# Nanobody mutations against a DUF433 domain-containing protein

This site on a DUF433 domain-containing protein mixes aliphatic side chains and tryptophans with charged and polar groups, spread over helices and loops. A nanobody has to cover the nonpolar surface without leaving buried polar groups unpaired.

Target sequence: MIWQDRIVIDPAILAGKPVIKGTRLAVEFIIDLLAQGWSELEILRNYPGLASEDLQACLNLQSQIRWN

Starting nanobody: QVQLQESGGGLVQAGDSLRLSCAASGRSISDHILGWFRQAPGKEREFVAASFLLSYYADSVKGRFTISRNNAKNTVYLQMNSLKPEDTAVYYCVAVRLSRDVNVDNEDDYDYWGQGTQVTVSS

Predicted starting complex, target first:
């Protein structure tokens, strides 16, 4: 699965932030929850419109950006 | 296919602040990693900051510089606070479309470069 299947980047949506398709949830918001220590299961319980594939797409997009 | 133009450079005193802007044209930058590199006289170009999902900073500027972007205006900014003489350089706006893996601090990974804007910090 490629992240483009689940994530849209459109200047007209949330000022061009990457968002999960069909939602107004920014990818950066999801990444921040993971950085705060939320598990995938906790996120899915609190955002029942999301699927595991949506979270995987966020992680896949993040993995393309490397920094040491 | 993306053109970048920096503005906001100038001569300032140590301790001052300065805000650089970079206007992009040609296409939307929403799916681009945007960043700033700088080159002091006689030195190699060095990474300053980059922005996409997160913001990334060189150690030498953390806590003093803030990168931000406005995708609707096709613009990226660099707010530079607590400027030091060591920050004197030509600052380049850079961009690359996220279509492959990118090391944000590797200048060779950026396809688009502005002409540069001079920042001079006097003591």
């Amino acid at each position: 699965m490629i992240w483009q299947d689940r994530i849209v980047i459109d200047p007209a949506i949330l000022a061009g932030k990457p968002v999960i398709k069909g939602t107004r949830l920014a990818v950066e918001f999801i990444i921040d929850l993971l950085a705060q220590g939320w598990s995938e299961l906790e996120i899915l319980r609190n955002y029942p419109g999301l699927a595991s594939e949506d979270l995987q797409a966020c992680l896949n997009l993040q993995s393309q950006i490397r920094w040491n | 296919q993306v053109q970048l133009q920096e503005s906001g450079g100038g001569l300032v005193q140590a301790g001052d602040s300065l805000r650089l802007s970079c206007a992009a044209s040609g296409r939307s930058i929403s799916d681009h990693i945007l960043g700033w590199f700088r080159q002091a006289p006689g030195k190699e170009r060095e990474f300053v900051a980059a922005s996409f999902l997160l913001s990334y900073y060189a150690d030498s500027v953390k806590g003093r510089f803030t990168i931000s972007r406005n995708n609707a205006k096709n613009t990226v900014y660099l707010q530079m606070n607590s400027l030091k003489p060591e920050d004197t350089a030509v600052y380049y706006c850079v961009a690359v479309r996220l279509s492959r893996d990118v090391n944000v601090d590797n200048e060779d990974d950026y396809d688009y470069w502005g002409q540069g804007t001079q920042v001079t910090v006097s003591s």

All structures and outcomes here are computed predictions, and none is a laboratory measurement. Numbering runs sequentially along each chain, without an antibody scheme. Mutations are always in the binder, and each variant is built on and compared with the working design, the best so far.

## F52I, R100K, D105E

F52 in CDR2 rests against target P18, L61 and I65. In CDR3, R100 makes a backbone hydrogen bond to target Q64, and D105 contacts target W67. The variant is predicted to be strongly affinity-lowering. It has no reliable pose, so contacts cannot explain the loss.

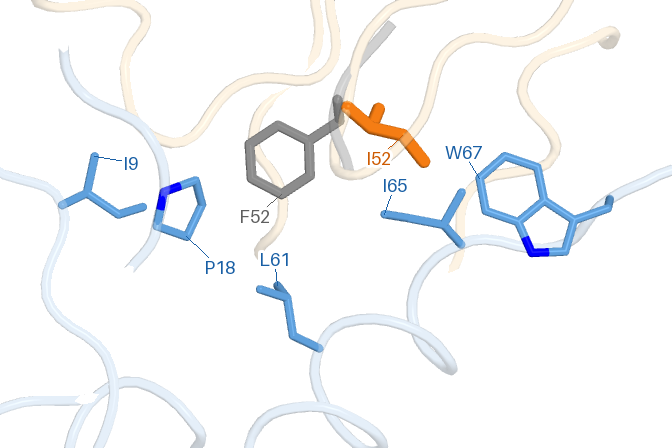
F52I beside target I9, P18, L61, I65 and W67, with the old side chain gray, the new one orange and target residues blue. Only one of the repeated predictions is pictured each time, with dashes for its possible hydrogen bonds; the text counts only contacts that most of the models share.

## F52Y, L98I, D101G, V102I

F52 and L98 share target L61 and I65, D101 forms a salt bridge with target R66, and V102 pairs its backbone with target Q64 and R66. Against the working design, this variant ranks lower for predicted binding. Its placement is uncertain, and no mutation can be singled out.

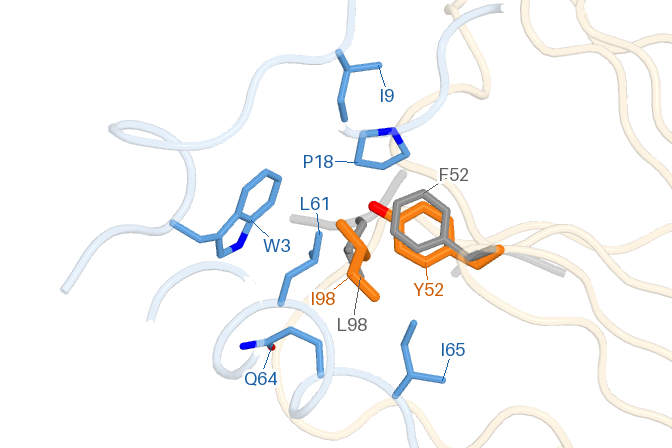
F52Y and L98I among target W3, I9, P18, L61, Q64 and I65.

## I33V

I33 in CDR1 lies against target I65. Shortening it to valine is modelled as roughly affinity-neutral, and I33 stays. Valine only grazes that residue, suggesting that the contact contributes little here.

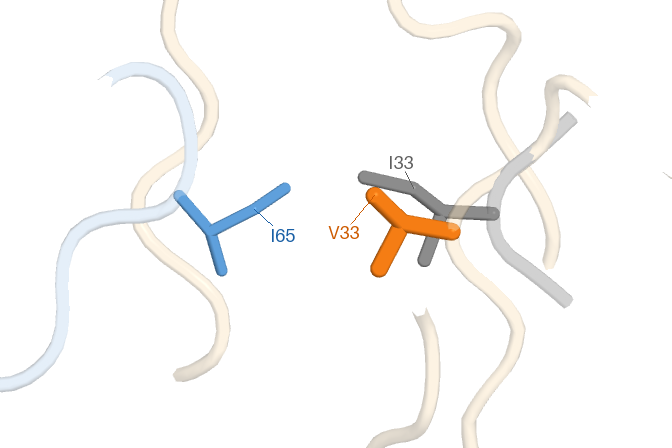
I33V next to target I65.

## F52Q, V104H, D105F

F52 covers target P18, L61 and I65. V104 and D105 meet target W67, and V104 also pairs with the backbone of target R66. In silico, this looks like a major downgrade. No dependable pose emerges, though polar replacements at two nonpolar contacts are a plausible cost.

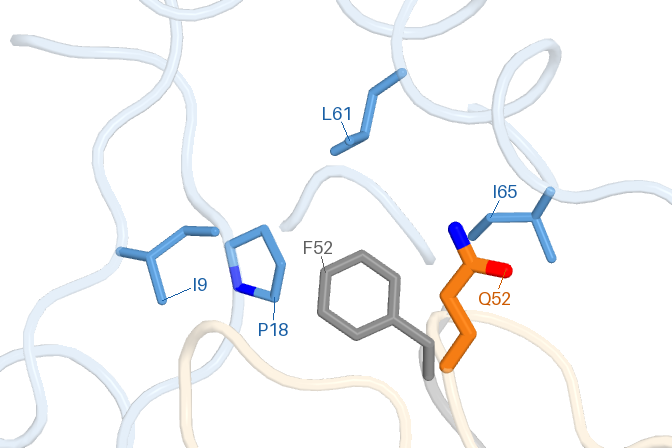
F52Q laid onto the earlier design's pose, near target I9, P18, L61 and I65.

## L54R, Y57H, L98I, V104L

L54 and Y57 in CDR2 skim target Q62 and W67, respectively. L98 contacts target L61 and I65, and V104 meets target R66 and W67. The mutations leave the predicted hold tighter, and all four enter the working design.

R54 forms a salt bridge with target D32, while H57 remains marginal. I98 contacts target W3 and L61. L104 keeps its backbone bond and spans target I65 and W67, although binder I33 loses its packing on target I65. Both charge pairing and redistributed nonpolar contact may help.

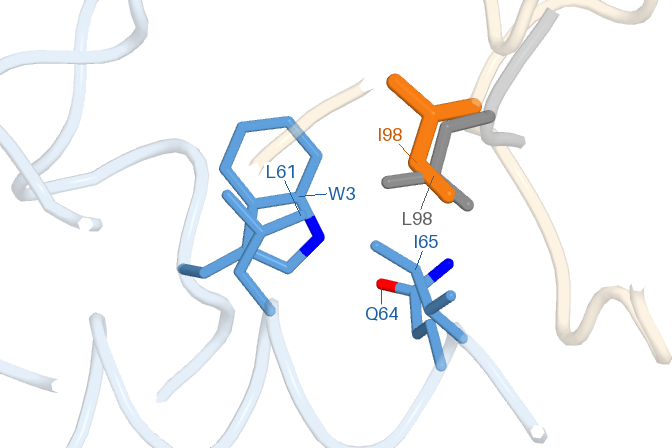
L98I among target W3, L61, Q64 and I65.

## D31L, R100K, N103D

D31 in CDR1 sits against target I9, R100 bonds through backbone to target Q64, and N103 contacts target R66. The variant is predicted to be affinity-enhancing and becomes the working design.

L31 reaches target W3 as well as I9, a patch that probably suits leucine better than a carboxylate. K100 keeps the backbone bond, and D103 adds a salt bridge to target R66. Elsewhere, binder S30 gains target I9 and a hydrogen bond to the G16 backbone, binder I33 regains target I65, and binder F52 and L53 lose target P18. The credit cannot be divided among the mutations.

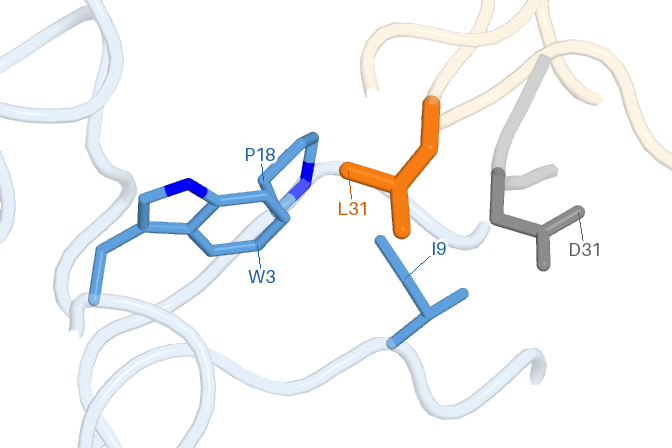
D31L beside target W3, I9 and P18.

## I33V in the updated design

I33 again rests on target I65. Benchmarked against the working design, valine now ranks higher for predicted binding and is carried forward. V33 hardly reaches that residue, as before, so contacts do not explain the gain. The intervening mutations may have changed how much bulk fits here.

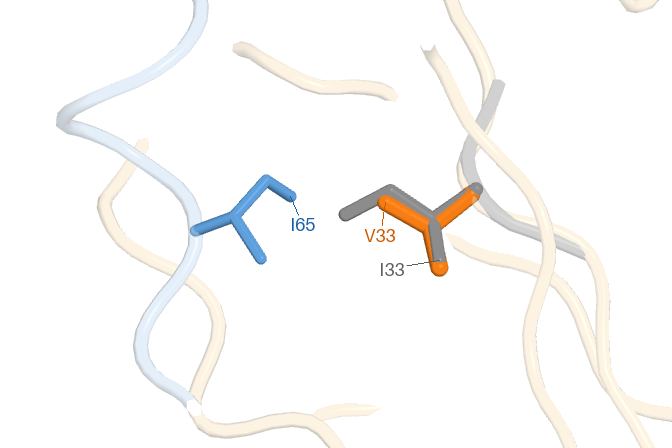
I33V and target I65.

## L53P, Y56F, D103G

L53 nestles among target V27, E28, L61 and Q62. Y56 hydrogen-bonds to target Q62 and contacts I65 and W67, while D103 now only brushes target R66. Together the mutations are modelled as sharply affinity-reducing, with no trustworthy pose. Proline could distort CDR2, but the lost hydroxyl or a more flexible CDR3 could also matter.

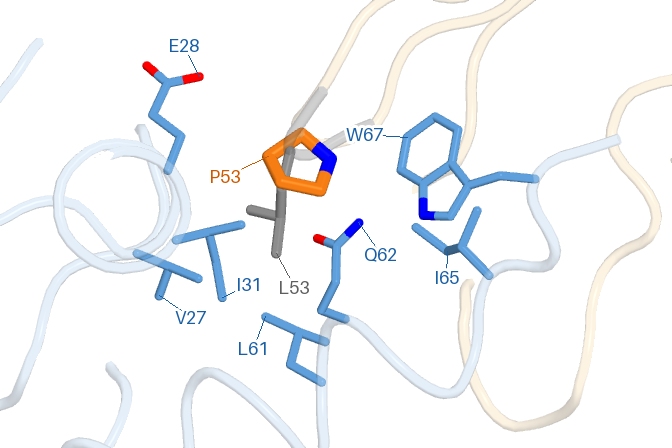
L53P with target V27, E28, L61, Q62 and nearby residues.

## L31I

L31 lies on target W3 and I9. Checked in silico, its isomer looks like a downgrade. Isoleucine keeps both partners and adds target L61, so lost contacts are not the explanation. Branching closer to the backbone may fit this loop less well.

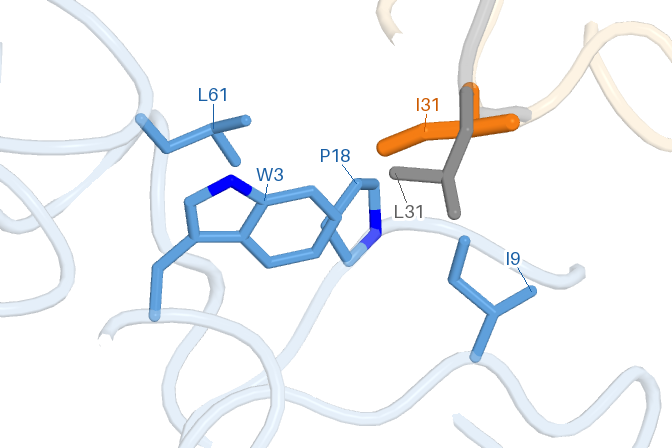
L31I among target W3, I9, P18 and L61.

## S30G, R54W, D101L

S30 engages target I9 and G16, R54 now leans on target I31, and D101 only skirts target Q64 and R66. The predicted hold becomes much looser. Without a credible pose, loss of the serine hydrogen bond and crowding by tryptophan remain guesses.

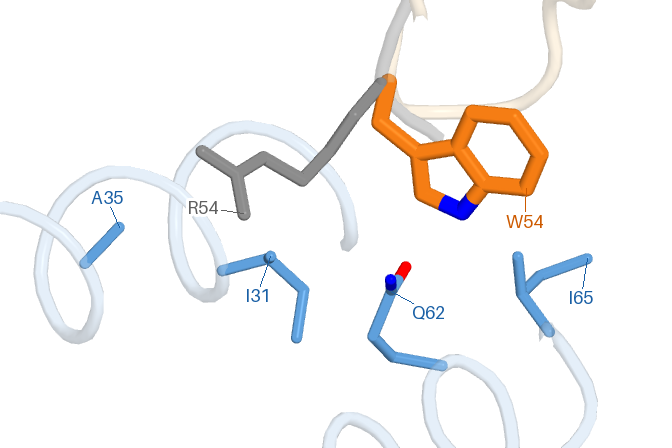
R54W laid onto the earlier design's pose, near target I31, A35, Q62 and I65.

## K100Q, V102N, D105L

K100 makes a backbone hydrogen bond to target Q64, V102 pairs with target Q64 and R66, and D105 contacts target W67. The variant is predicted to be strongly affinity-lowering.

L105 keeps its contact, but Q100 and N102 lose their hydrogen bonds. Binder L53 and I98 lose target E28 and L61, respectively, while framework A72 picks up target A15. This suggests a shifted binder with weakened CDR3 pairing: side-chain changes can disturb bonds made by the backbone.

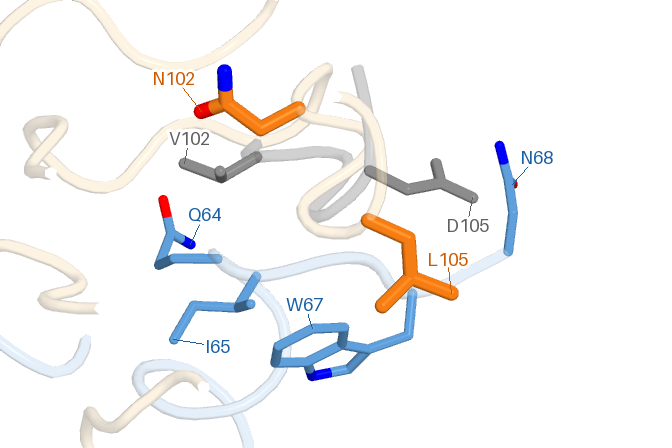
V102N and D105L along target Q64, I65, W67 and N68.

## L31P, Y56F, H57L

L31 covers target W3 and I9, Y56 engages target Q62, I65 and W67, and H57 grazes target W67. The variant ranks below the working design for predicted binding.

P31 loses target W3, and neighboring S30 loses its hydrogen bond to target G16. F56 keeps its packing but cannot bond to target Q62, and L57 stays peripheral. The cost could come from either loop.

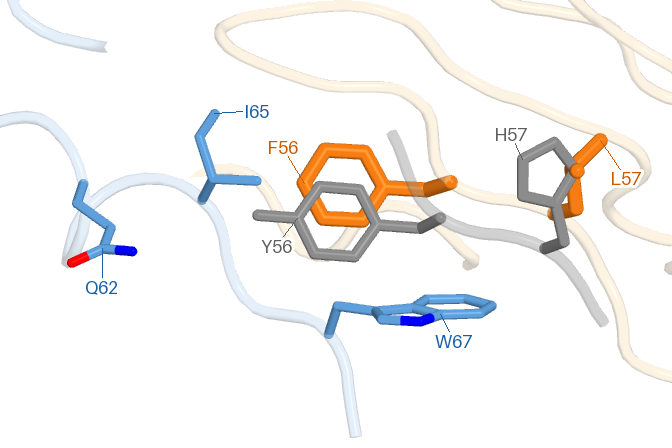
Y56F and H57L beside target Q62, I65 and W67.

## D101E

D101 makes only glancing contact with target Q64 and R66. Lengthening it is modelled as about affinity-neutral, so aspartate stays. E101 gains a salt bridge to target R66 and a backbone hydrogen bond to Q64, and binder A72 gains target A15. However, binder K100 loses its bond to target Q64 and binder I98 loses target L61, so gains and losses may cancel.

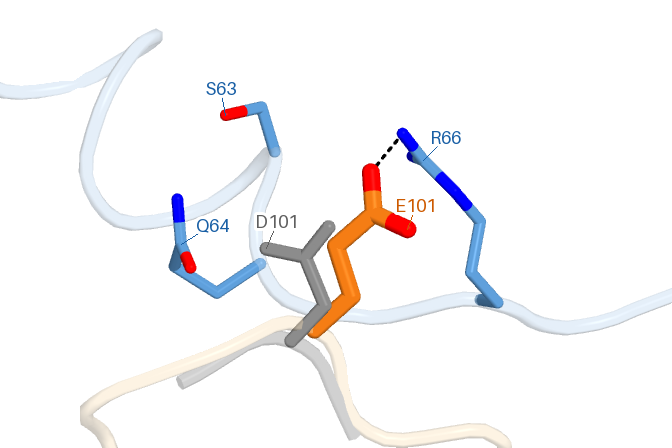
D101E near target S63, Q64 and R66.

## R54L

R54 rests on target I31. Restoring the original leucine looks like a downgrade in silico. Leucine touches the same residue, so the contacts leave the difference unexplained. Arginine's charge may suit the nearby target E28 and D32, consistent with its earlier salt bridge.

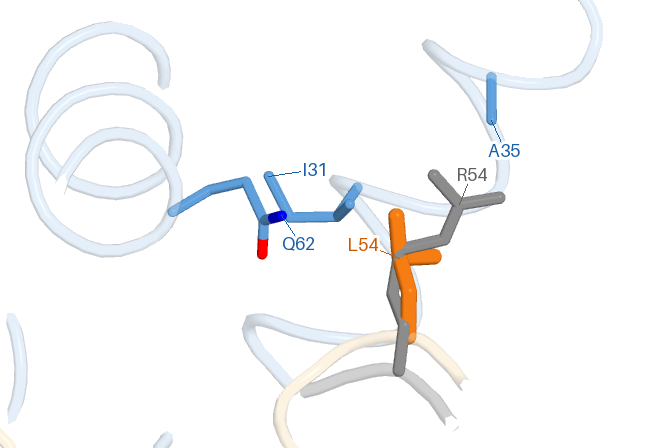
R54L beside target I31, A35 and Q62.

## Y56N, S99H, V102G

Y56 spans target Q62, I65 and W67, S99 lightly touches target M1 and Q64, and V102 pairs with target Q64 and R66. These mutations leave the predicted hold far looser. The pose is unresolved, but removing an aromatic ring and making the paired backbone more flexible are both plausible causes.

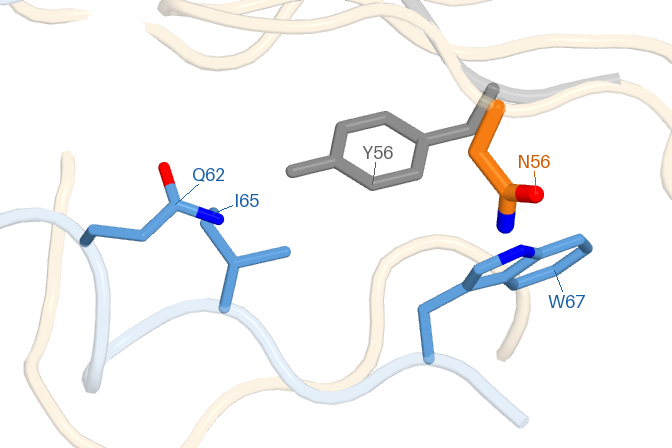
Y56N laid onto the earlier design's pose, near target Q62, I65 and W67.

## R54L, Y56N, K100R, D101E

R54 contacts target I31, and Y56 meets target Q62, I65 and W67. K100 bonds to target Q64, while D101 brushes target Q64 and R66. The variant is predicted to lower affinity greatly.

N56 retains only target W67, and L54 and R100 make little contact. E101 again bonds to target Q64 and R66. Since R54L alone costs less and D101E alone is neutral, the missing tyrosine is a likely contributor, though it is not isolated.

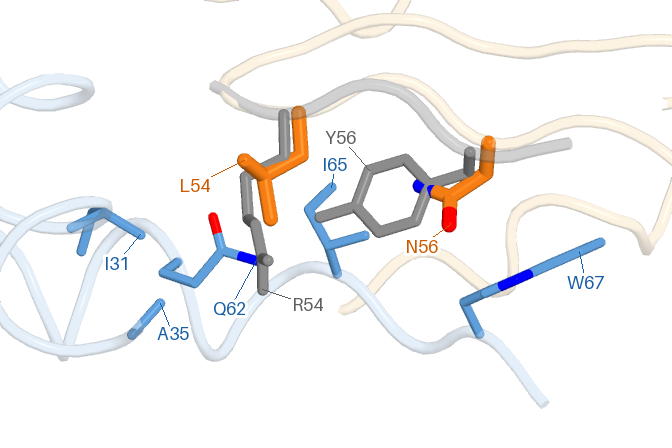
Y56N and R54L with target I31, A35, Q62, I65 and W67.

## L53D, K100R, L104F

L53 sits among target V27, E28, L61 and Q62, K100 bonds to target Q64, and L104 lies along target I65 to W67. This variant ranks far below the working design for predicted binding and cannot be placed reliably. Aspartate may be repelled by target E28, and phenylalanine may be too bulky.

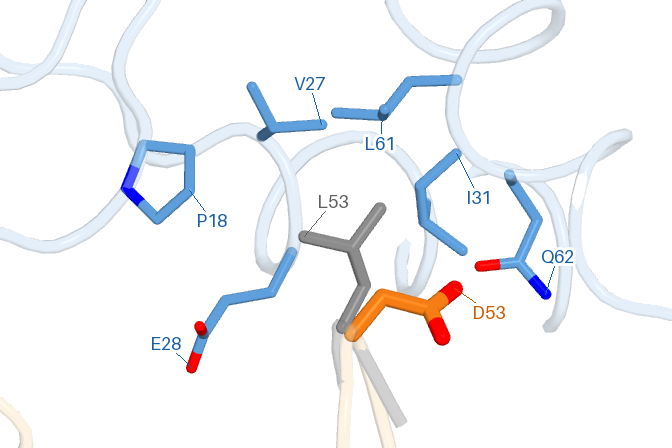
L53D laid onto the earlier design's pose, among target P18, V27, E28, I31, L61 and Q62.

## The resulting design

The best design carries D31L, I33V, L54R, Y57H, L98I, R100K, N103D and V104L. It ranks far above the start for predicted binding, and its interface is modelled with confidence.

Final sequence: QVQLQESGGGLVQAGDSLRLSCAASGRSISLHVLGWFRQAPGKEREFVAASFLRSYHADSVKGRFTISRNNAKNTVYLQMNSLKPEDTAVYYCVAVRISKDVDLDNEDDYDYWGQGTQVTVSS

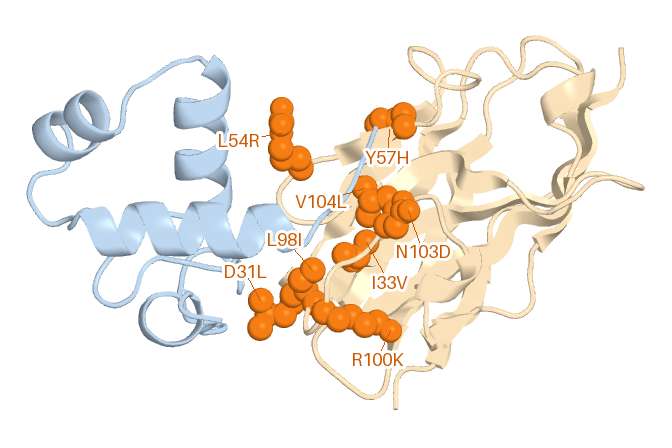
The whole final complex, with the target pale blue, the binder pale orange and side chains that differ from the start as orange spheres.

## What this target wants from a binder

The predictions favor nonpolar cover for target L61, I65 and W67, supplied by aromatic F52 and Y56 and aliphatic L53, I98 and L104, with framework F47 alongside. Hydrogen bonds frame this core: binder S30 to target G16, binder Y56 to target Q62, and the CDR3 backbone at 100, 102 and 104 to target Q64 and R66.

Single mutations give the clearest preferences in the binder: leucine over isoleucine at 31, arginine over leucine at 54, and valine at 33, though only in the later background. An added salt bridge from 101 brings no net predicted gain.

The predictions disfavor variants that replace F52 or Y56, put proline at 31, put proline or an acid at 53, or substitute V102. These warnings all come from combined mutations, so they mark positions to treat cautiously without proving that each substitution is harmful alone.